User: The target is a bacterial MSMEG_0570 family protein: MPEMTFTVRWPDGDVEHCYSPSLVVHDHLQVGHRYTVQDFVDRSTAALTIASERVRVRYGFACTSSAATQEQIRRSAAAHAPTDVVEVLRMHPPLPVEVTR
The starting nanobody, numbered sequentially, is: EVQLVESGGGVVQPGGSLRLSCAASGFLSDILFLYWYRQAAGIERELIASIFDNGMTVYVDSVKGRFTISRDNSENTMYLQMNSLRAEDTGLYYCAAETSDDDDDEYFGGPAYWGQGTLVTVSS

Predicted starting complex, target first:
């Protein structure tokens, strides 16, 4: 299963590295974009739920790493106001540049 | 060979409803995931709703409670029921699919099959 990391800066300047077992996070977040804490939590939760289901379908077992990342983000987000700003610093690997139909 | 065709888009007033359809044809393998994406002018395409082989659904928060994705395997068709529509829902809506034969190494960021889109305009 393709996997990725995404790195964010929380409102207090803290930099946190997050793991996803799927590249689906690229459908929800973009490098260099800023989101409210609430919006970031909502987007990451939706993405990681899909990532967990991709693991189940492809490999036949529950994805504990996706659940761990969701809890990691929820815990970090609790330290900040929901209207504060989170910045996405990096997403690795990047998506292929090629656009195909 | 494989084809996804959206329909049901149109012009509707705020608070109104539309039902989008996505008809799939030519698929030789099981369709595992079906998706609705939308794209507003000047914005990147966003994934808004997903439905899996087992009927599980995922929505982004901006559409939860207003939009419902469903699939009818007997007609090989997916639907997006859109209620309580808002001006910010205006955009091109695309269906997309992931199949059991997709090569994970080739598609790191999304589904392999896409429709051409159907336009939804919410204006008064």
């Amino acid at each position: 299963m393709p996997e990725m990391t995404f790195t964010v800066r929380w409102p207090d300047g803290d930099v946190e590295h997050c793991y996803s077992p799927s590249l689906v996070v690229h459908d929800h977040l973009q490098v260099g974009h800023r989101y409210t804490v609430q919006d970031f939590v909502d987007r990451s939760t939706a993405a990681l739920t899909i990532a967990s289901e991709r693991v189940r379908v492809r490999y036949g077992f529950a994805c504990t790493s996706s659940a761990a990342t969701q809890e990691q983000i929820r815990r970090s987000a609790a330290a900040h106001a929901p209207t504060d700003v989170v910045e996405v610093l990096r997403m690795h690997p990047p998506l292929p540049v090629e656009v195909t139909r | 060979e494989v084809q996804l065709v959206e329909s049901g888009g149109g012009v509707v007033q705020p608070g109104g409803s539309l039902r989008l359809s996505c008809a799939a044809s030519g698929f030789l393998s099981d369709i595992l995931f079906l998706y609705w994406y939308r794209q507003a002018a000047g914005i990147e395409r966003e994934l808004i709703a997903s439905i899996f082989d087992n009927g599980m659904t995922v929505y982004v928060d901006s559409v939860k409670g207003r939009f419902t994705i469903s699939r009818d395997n007997s007609e090989n068709t997916m639907y997006l029921q859109m209620n309580s529509l808002r001006a910010e829902d205006t955009g091109l809506y695309y269906c997309a699919a992931e199949t059991s034969d997709d090569d994970d190494d080739e598609y790191f960021g999304g589904p392999a099959y896409w429709g051409q889109g159907t336009l939804v305009t919410v204006s008064s």

Advisor: All structures and outcomes here are computed predictions about the binding interface, not measurements.

User: Binder Asn54, in CDR2, grazes target Glu53 and Arg56. Is Asn54Lys a stronger or weaker binder than the start?

Advisor: Weaker, by prediction. Lysine finds no steady partner, and binder Phe108 loses contact with target Pro96. A longer, positive side chain may sit poorly near target Arg56.

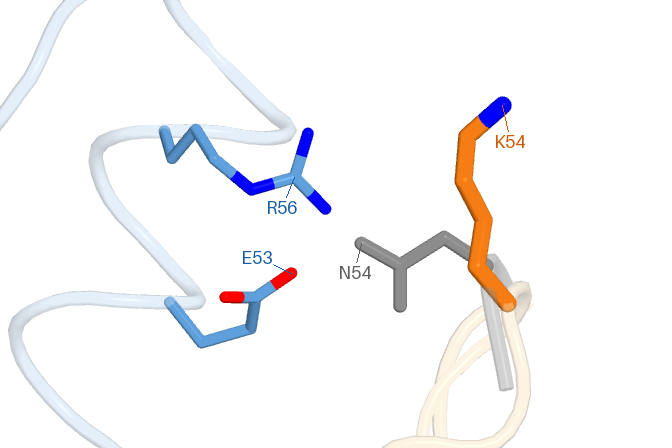
Asn54Lys with target Glu53 and Arg56, showing the old side chain gray, the new one orange and target residues blue. The close-ups each come from a single predicted structure, whose polar contacts are dashed; the description keeps to bonds found in a majority of the models.

User: Binder Phe52, in CDR2, rests against target Ile50 and Glu53. Is Phe52Arg predicted to bind more strongly?

Advisor: No, it appears to bind more weakly. No reliable pose emerges, but a charged side chain probably covers target Ile50 less well than a nonpolar ring.

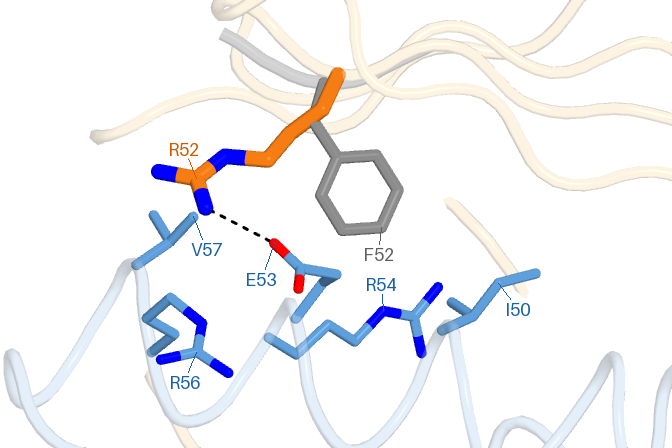
Phe52Arg with target Ile50, Glu53 and their neighbours.

User: Binder Asp53, in CDR2, forms a salt bridge with target Arg56. Would Asp53Ser be a stronger or weaker candidate?

Advisor: Far weaker, the prediction suggests. Its placement is uncertain, and neutral serine cannot preserve the charge pair, which may anchor this loop.

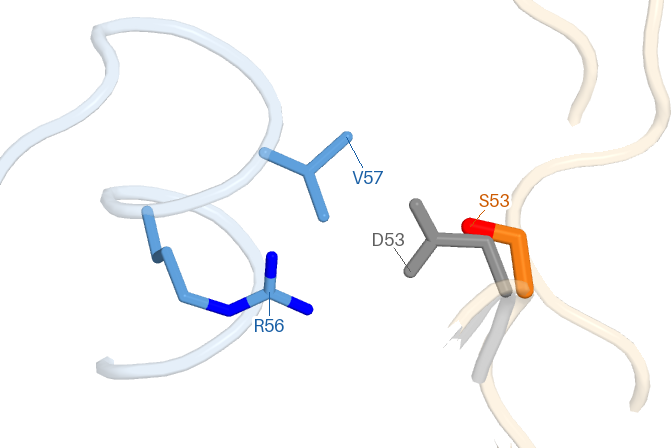
Asp53Ser laid onto the earlier pose, with target Arg56 and Val57.

User: Binder Phe108, in CDR3, lies against target Pro96. True or false: Phe108Val and the current lead bind about equally?

Advisor: False; it is predicted to bind worse. Its contacts cannot be assigned reliably. Aromatic rings stack well on proline, and valine may simply lack the reach and surface.

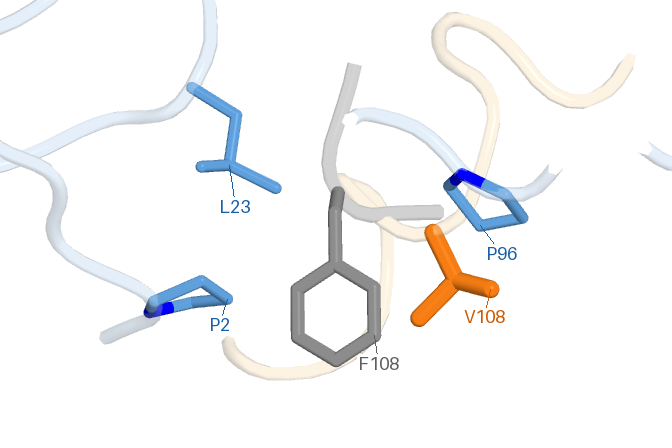
Phe108Val laid onto the earlier pose, with target Pro2, Leu23 and Pro96.

User: Binder Leu32, in CDR1, touches target Val57. Is Leu32Pro stronger or weaker than the current lead?

Advisor: Weaker, as modelled, with no dependable pose. Proline may shrink the hydrophobic contact or constrain the loop's backbone unfavorably.

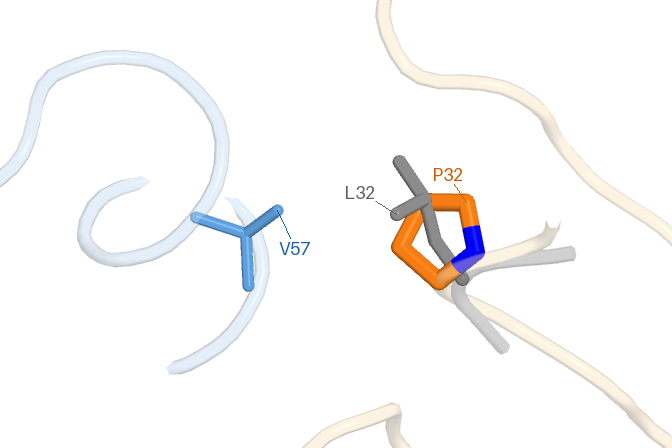
Leu32Pro with target Val57.

User: Binder Phe33, in CDR1, nestles against target Glu53, Arg54 and Val57. Is Phe33Tyr predicted to bind more strongly?

Advisor: No, it appears to bind far more weakly, and its pose is unresolved. Tyrosine adds only a hydroxyl, so this spot may lack room or a hydrogen-bond partner for one.

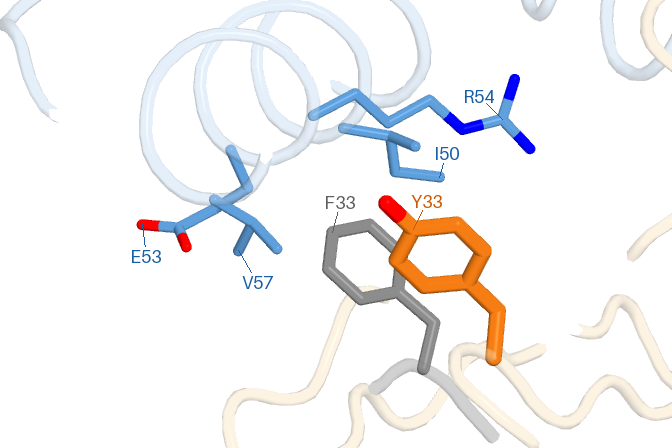
Phe33Tyr with target Ile50, Glu53, Arg54 and Val57.

User: Binder Asp105, in CDR3, has no consistent target contact. Would Asp105Pro be a stronger or weaker candidate?

Advisor: Neither; its predicted binding seems equivalent, so it is not kept. Proline brushes target Arg58, and binder Glu106 now meets target Pro2 and Ser22, while binder Phe108 leaves target Pro96. These changes may cancel out.

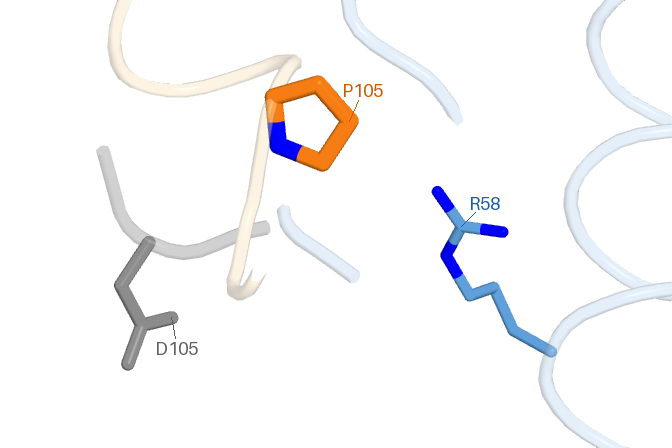
Asp105Pro with target Arg58, the old binder laid onto the new pose.

User: Neighbouring binder Asp104 also lacks a steady target partner. True or false: Asp104Arg and the current lead bind about equally?

Advisor: True, by prediction. Binder Gly109 gains a backbone hydrogen bond to target Arg54, but the new arginine stays unengaged, which may be why the charge reversal is tolerated.

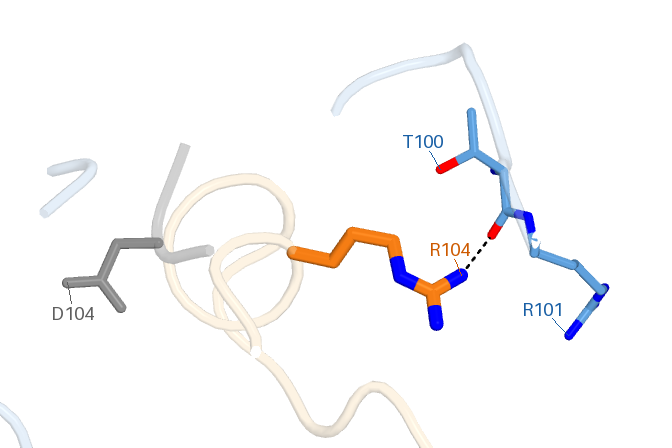
Asp104Arg with target Thr100 and Arg101, the old binder laid onto the new pose.

User: Binder Asp102, in CDR3, makes a backbone hydrogen bond with target Arg58. Is Asp102Ser a stronger or weaker binder?

Advisor: Neither; it is computed to be about on par. Serine only skims target Arg58, suggesting that the bond contributes little. The starting design remains the current lead.

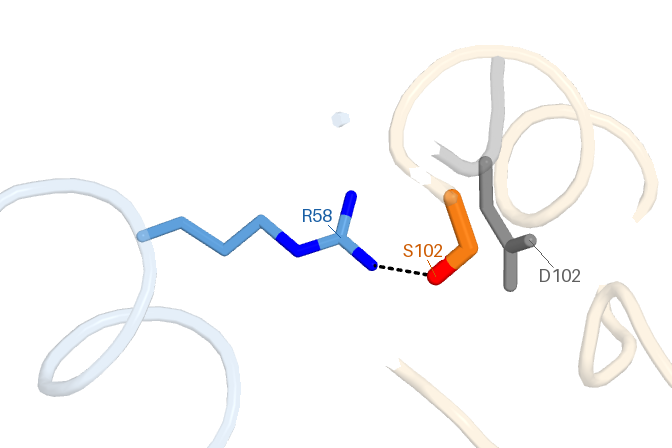
Asp102Ser with target Arg58.

User: Back at binder Asp53, the salt-bridge partner of target Arg56, is Asp53Asn predicted to bind more strongly?

Advisor: No, it appears far weaker, with no trustworthy pose. Asparagine keeps roughly the shape of aspartate without its charge. Together with the serine design, this points to the negative charge as what matters.

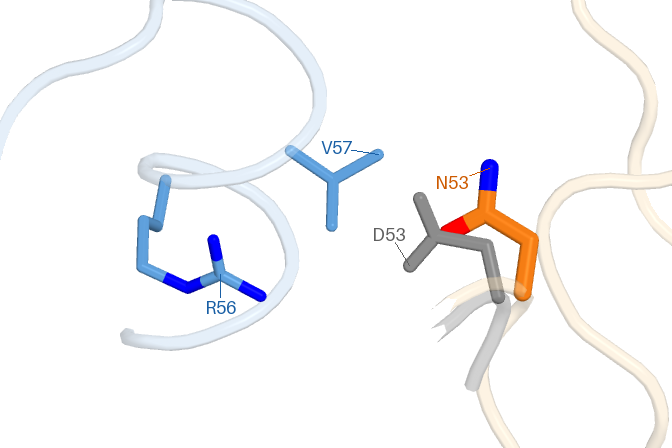
Asp53Asn with target Arg56 and Val57.

User: Binder Met56, in CDR2, leans on target Glu53. Would Met56Gln be a stronger or weaker candidate?

Advisor: Neither; it seems equivalent in the prediction, and methionine stays. Glutamine lightly touches target Thr49 and Glu53. A flexible chain of similar length apparently suffices.

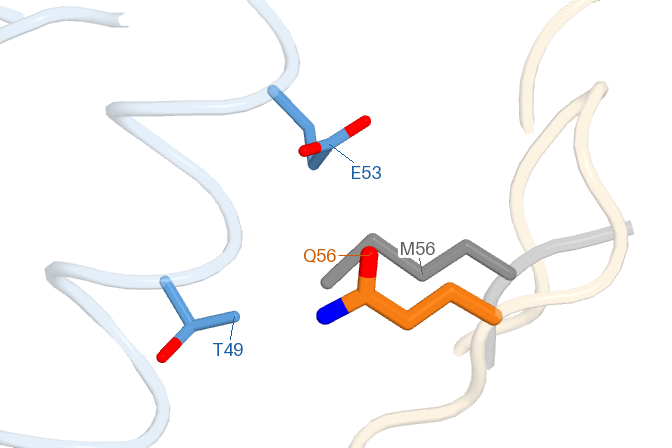
Met56Gln with target Thr49 and Glu53.

User: Binder Tyr59, in CDR2, just reaches target Ala46. True or false: Tyr59Arg and the current lead bind about equally?

Advisor: False; it is expected to bind worse, and cannot be placed with confidence. So faint an original contact does not explain the loss.

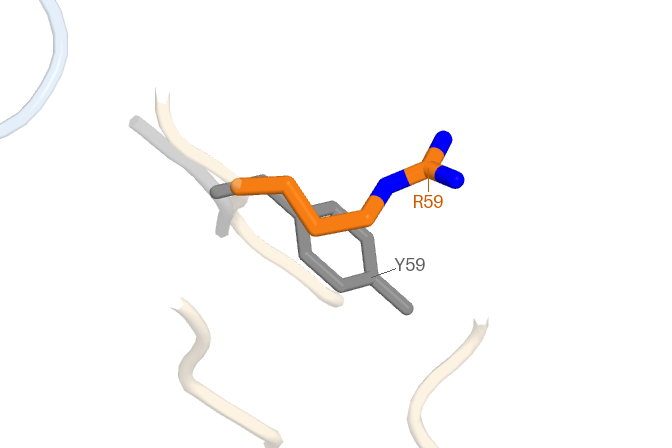
Tyr59Arg, with no target residue close enough to draw.

User: Binder Ser50, in CDR2, sits against target Ile50. Is Ser50Val stronger or weaker than the current lead?

Advisor: Far stronger, by prediction, and this design becomes the current lead. Valine still meets target Ile50. Around target Arg54, binder Glu98 adds close contact and binder Gly109 a backbone hydrogen bond, while binder Tyr35 loses its hydrogen bond. The likely benefit is a nonpolar partner for isoleucine in place of a hydroxyl. The Gly109 bond alone seems insufficient, since Asp104Arg also gains it.

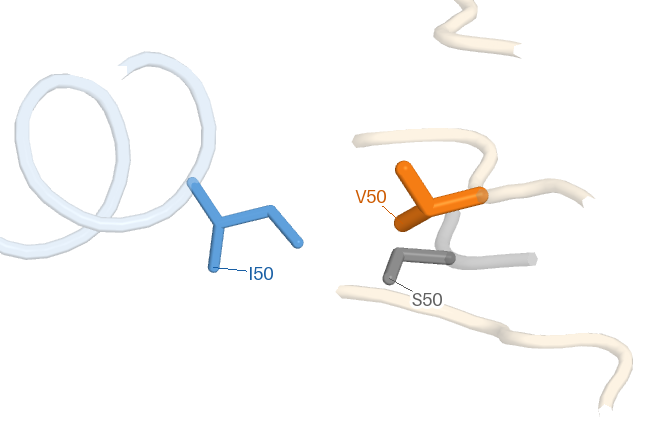
Ser50Val with target Ile50.

User: With Ser50Val carried forward, binder Met56 still contacts target Glu53. Is Met56Tyr predicted to bind more strongly?

Advisor: No, it appears to bind more weakly. Tyrosine only grazes target Thr49, and binder Glu98 loses its salt bridge with target Arg58. A bulky ring may fit less easily than flexible methionine or glutamine.

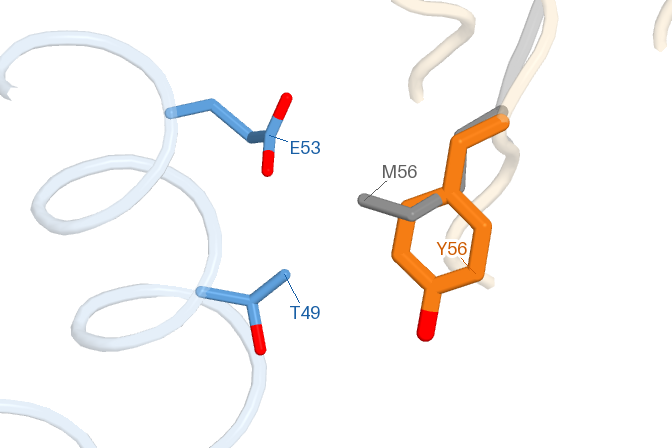
Met56Tyr with target Thr49 and Glu53.

User: In the current lead, binder Phe108 lies against target Leu95 and Pro96. Would Phe108Tyr be a stronger or weaker candidate?

Advisor: Stronger, the prediction suggests, so it joins Ser50Val in the current lead. Tyrosine rests on target Val99, further along the same loop. Given the valine design, an aromatic ring seems useful here, though the contacts do not show why the hydroxyl helps.

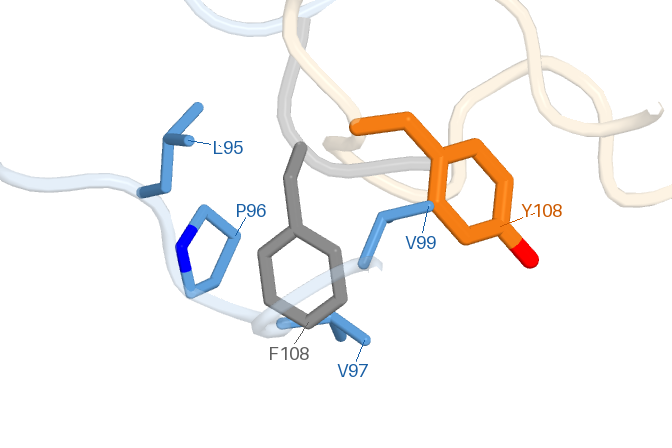
Phe108Tyr with target Leu95, Pro96, Val97 and Val99.

User: Binder Asn54 still brushes target Glu53 and Arg56. True or false: Asn54Gln and the current lead bind about equally?

Advisor: False; it is modelled to bind worse. Glutamine hydrogen-bonds to both target residues, so the contacts do not explain the result. As with lysine, extra length and flexibility may carry a cost.

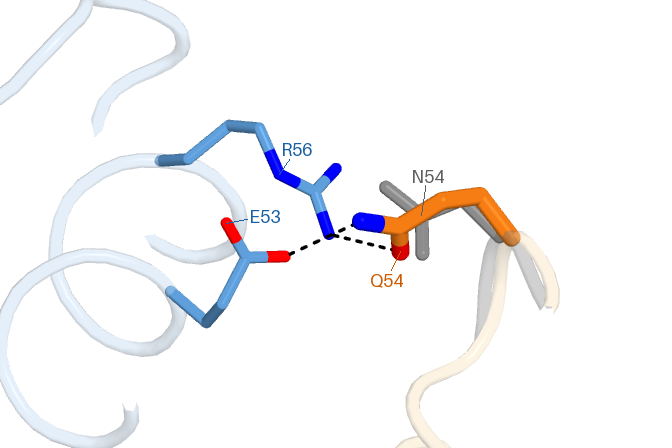
Asn54Gln with target Glu53 and Arg56.

User: Which design is best overall?

Advisor: The one with the replacements Ser50Val and Phe108Tyr, predicted to bind far better than the start through a confidently modelled interface: EVQLVESGGGVVQPGGSLRLSCAASGFLSDILFLYWYRQAAGIERELIAVIFDNGMTVYVDSVKGRFTISRDNSENTMYLQMNSLRAEDTGLYYCAAETSDDDDDEYYGGPAYWGQGTLVTVSS

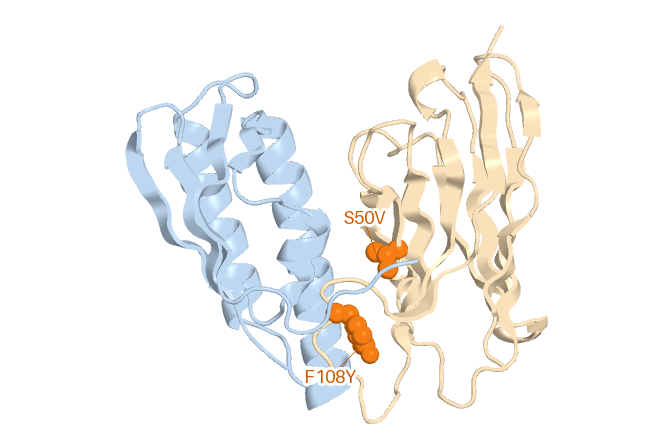
The final complex, with the target pale blue, the binder pale orange and the side chains changed by Ser50Val and Phe108Tyr as orange spheres.

User: What does this target want from a binder?

Advisor: The predictions favor nonpolar side chains along the target's helical face: binder Val50 and Phe52 on target Ile50, binder Leu32 and Phe33 on target Val57, and binder Val58, which is untested, on target Ala46 and Thr49.

They also favor acidic partners for the nearby arginines, above all binder Asp53 for target Arg56. Binder Glu98, also untested, pairs with target Arg54 and Arg58. At binder position 108, they prefer an aromatic ring, especially tyrosine, against the target's C-terminal loop. Binder positions 102, 104 and 105 tolerate the replacements tried.

On the binder, the predictions argue against neutralizing Asp53, adding a hydroxyl to Phe33 or lengthening Asn54, and against proline at 32, arginine at 52 or 59, tyrosine at 56 and valine at 108.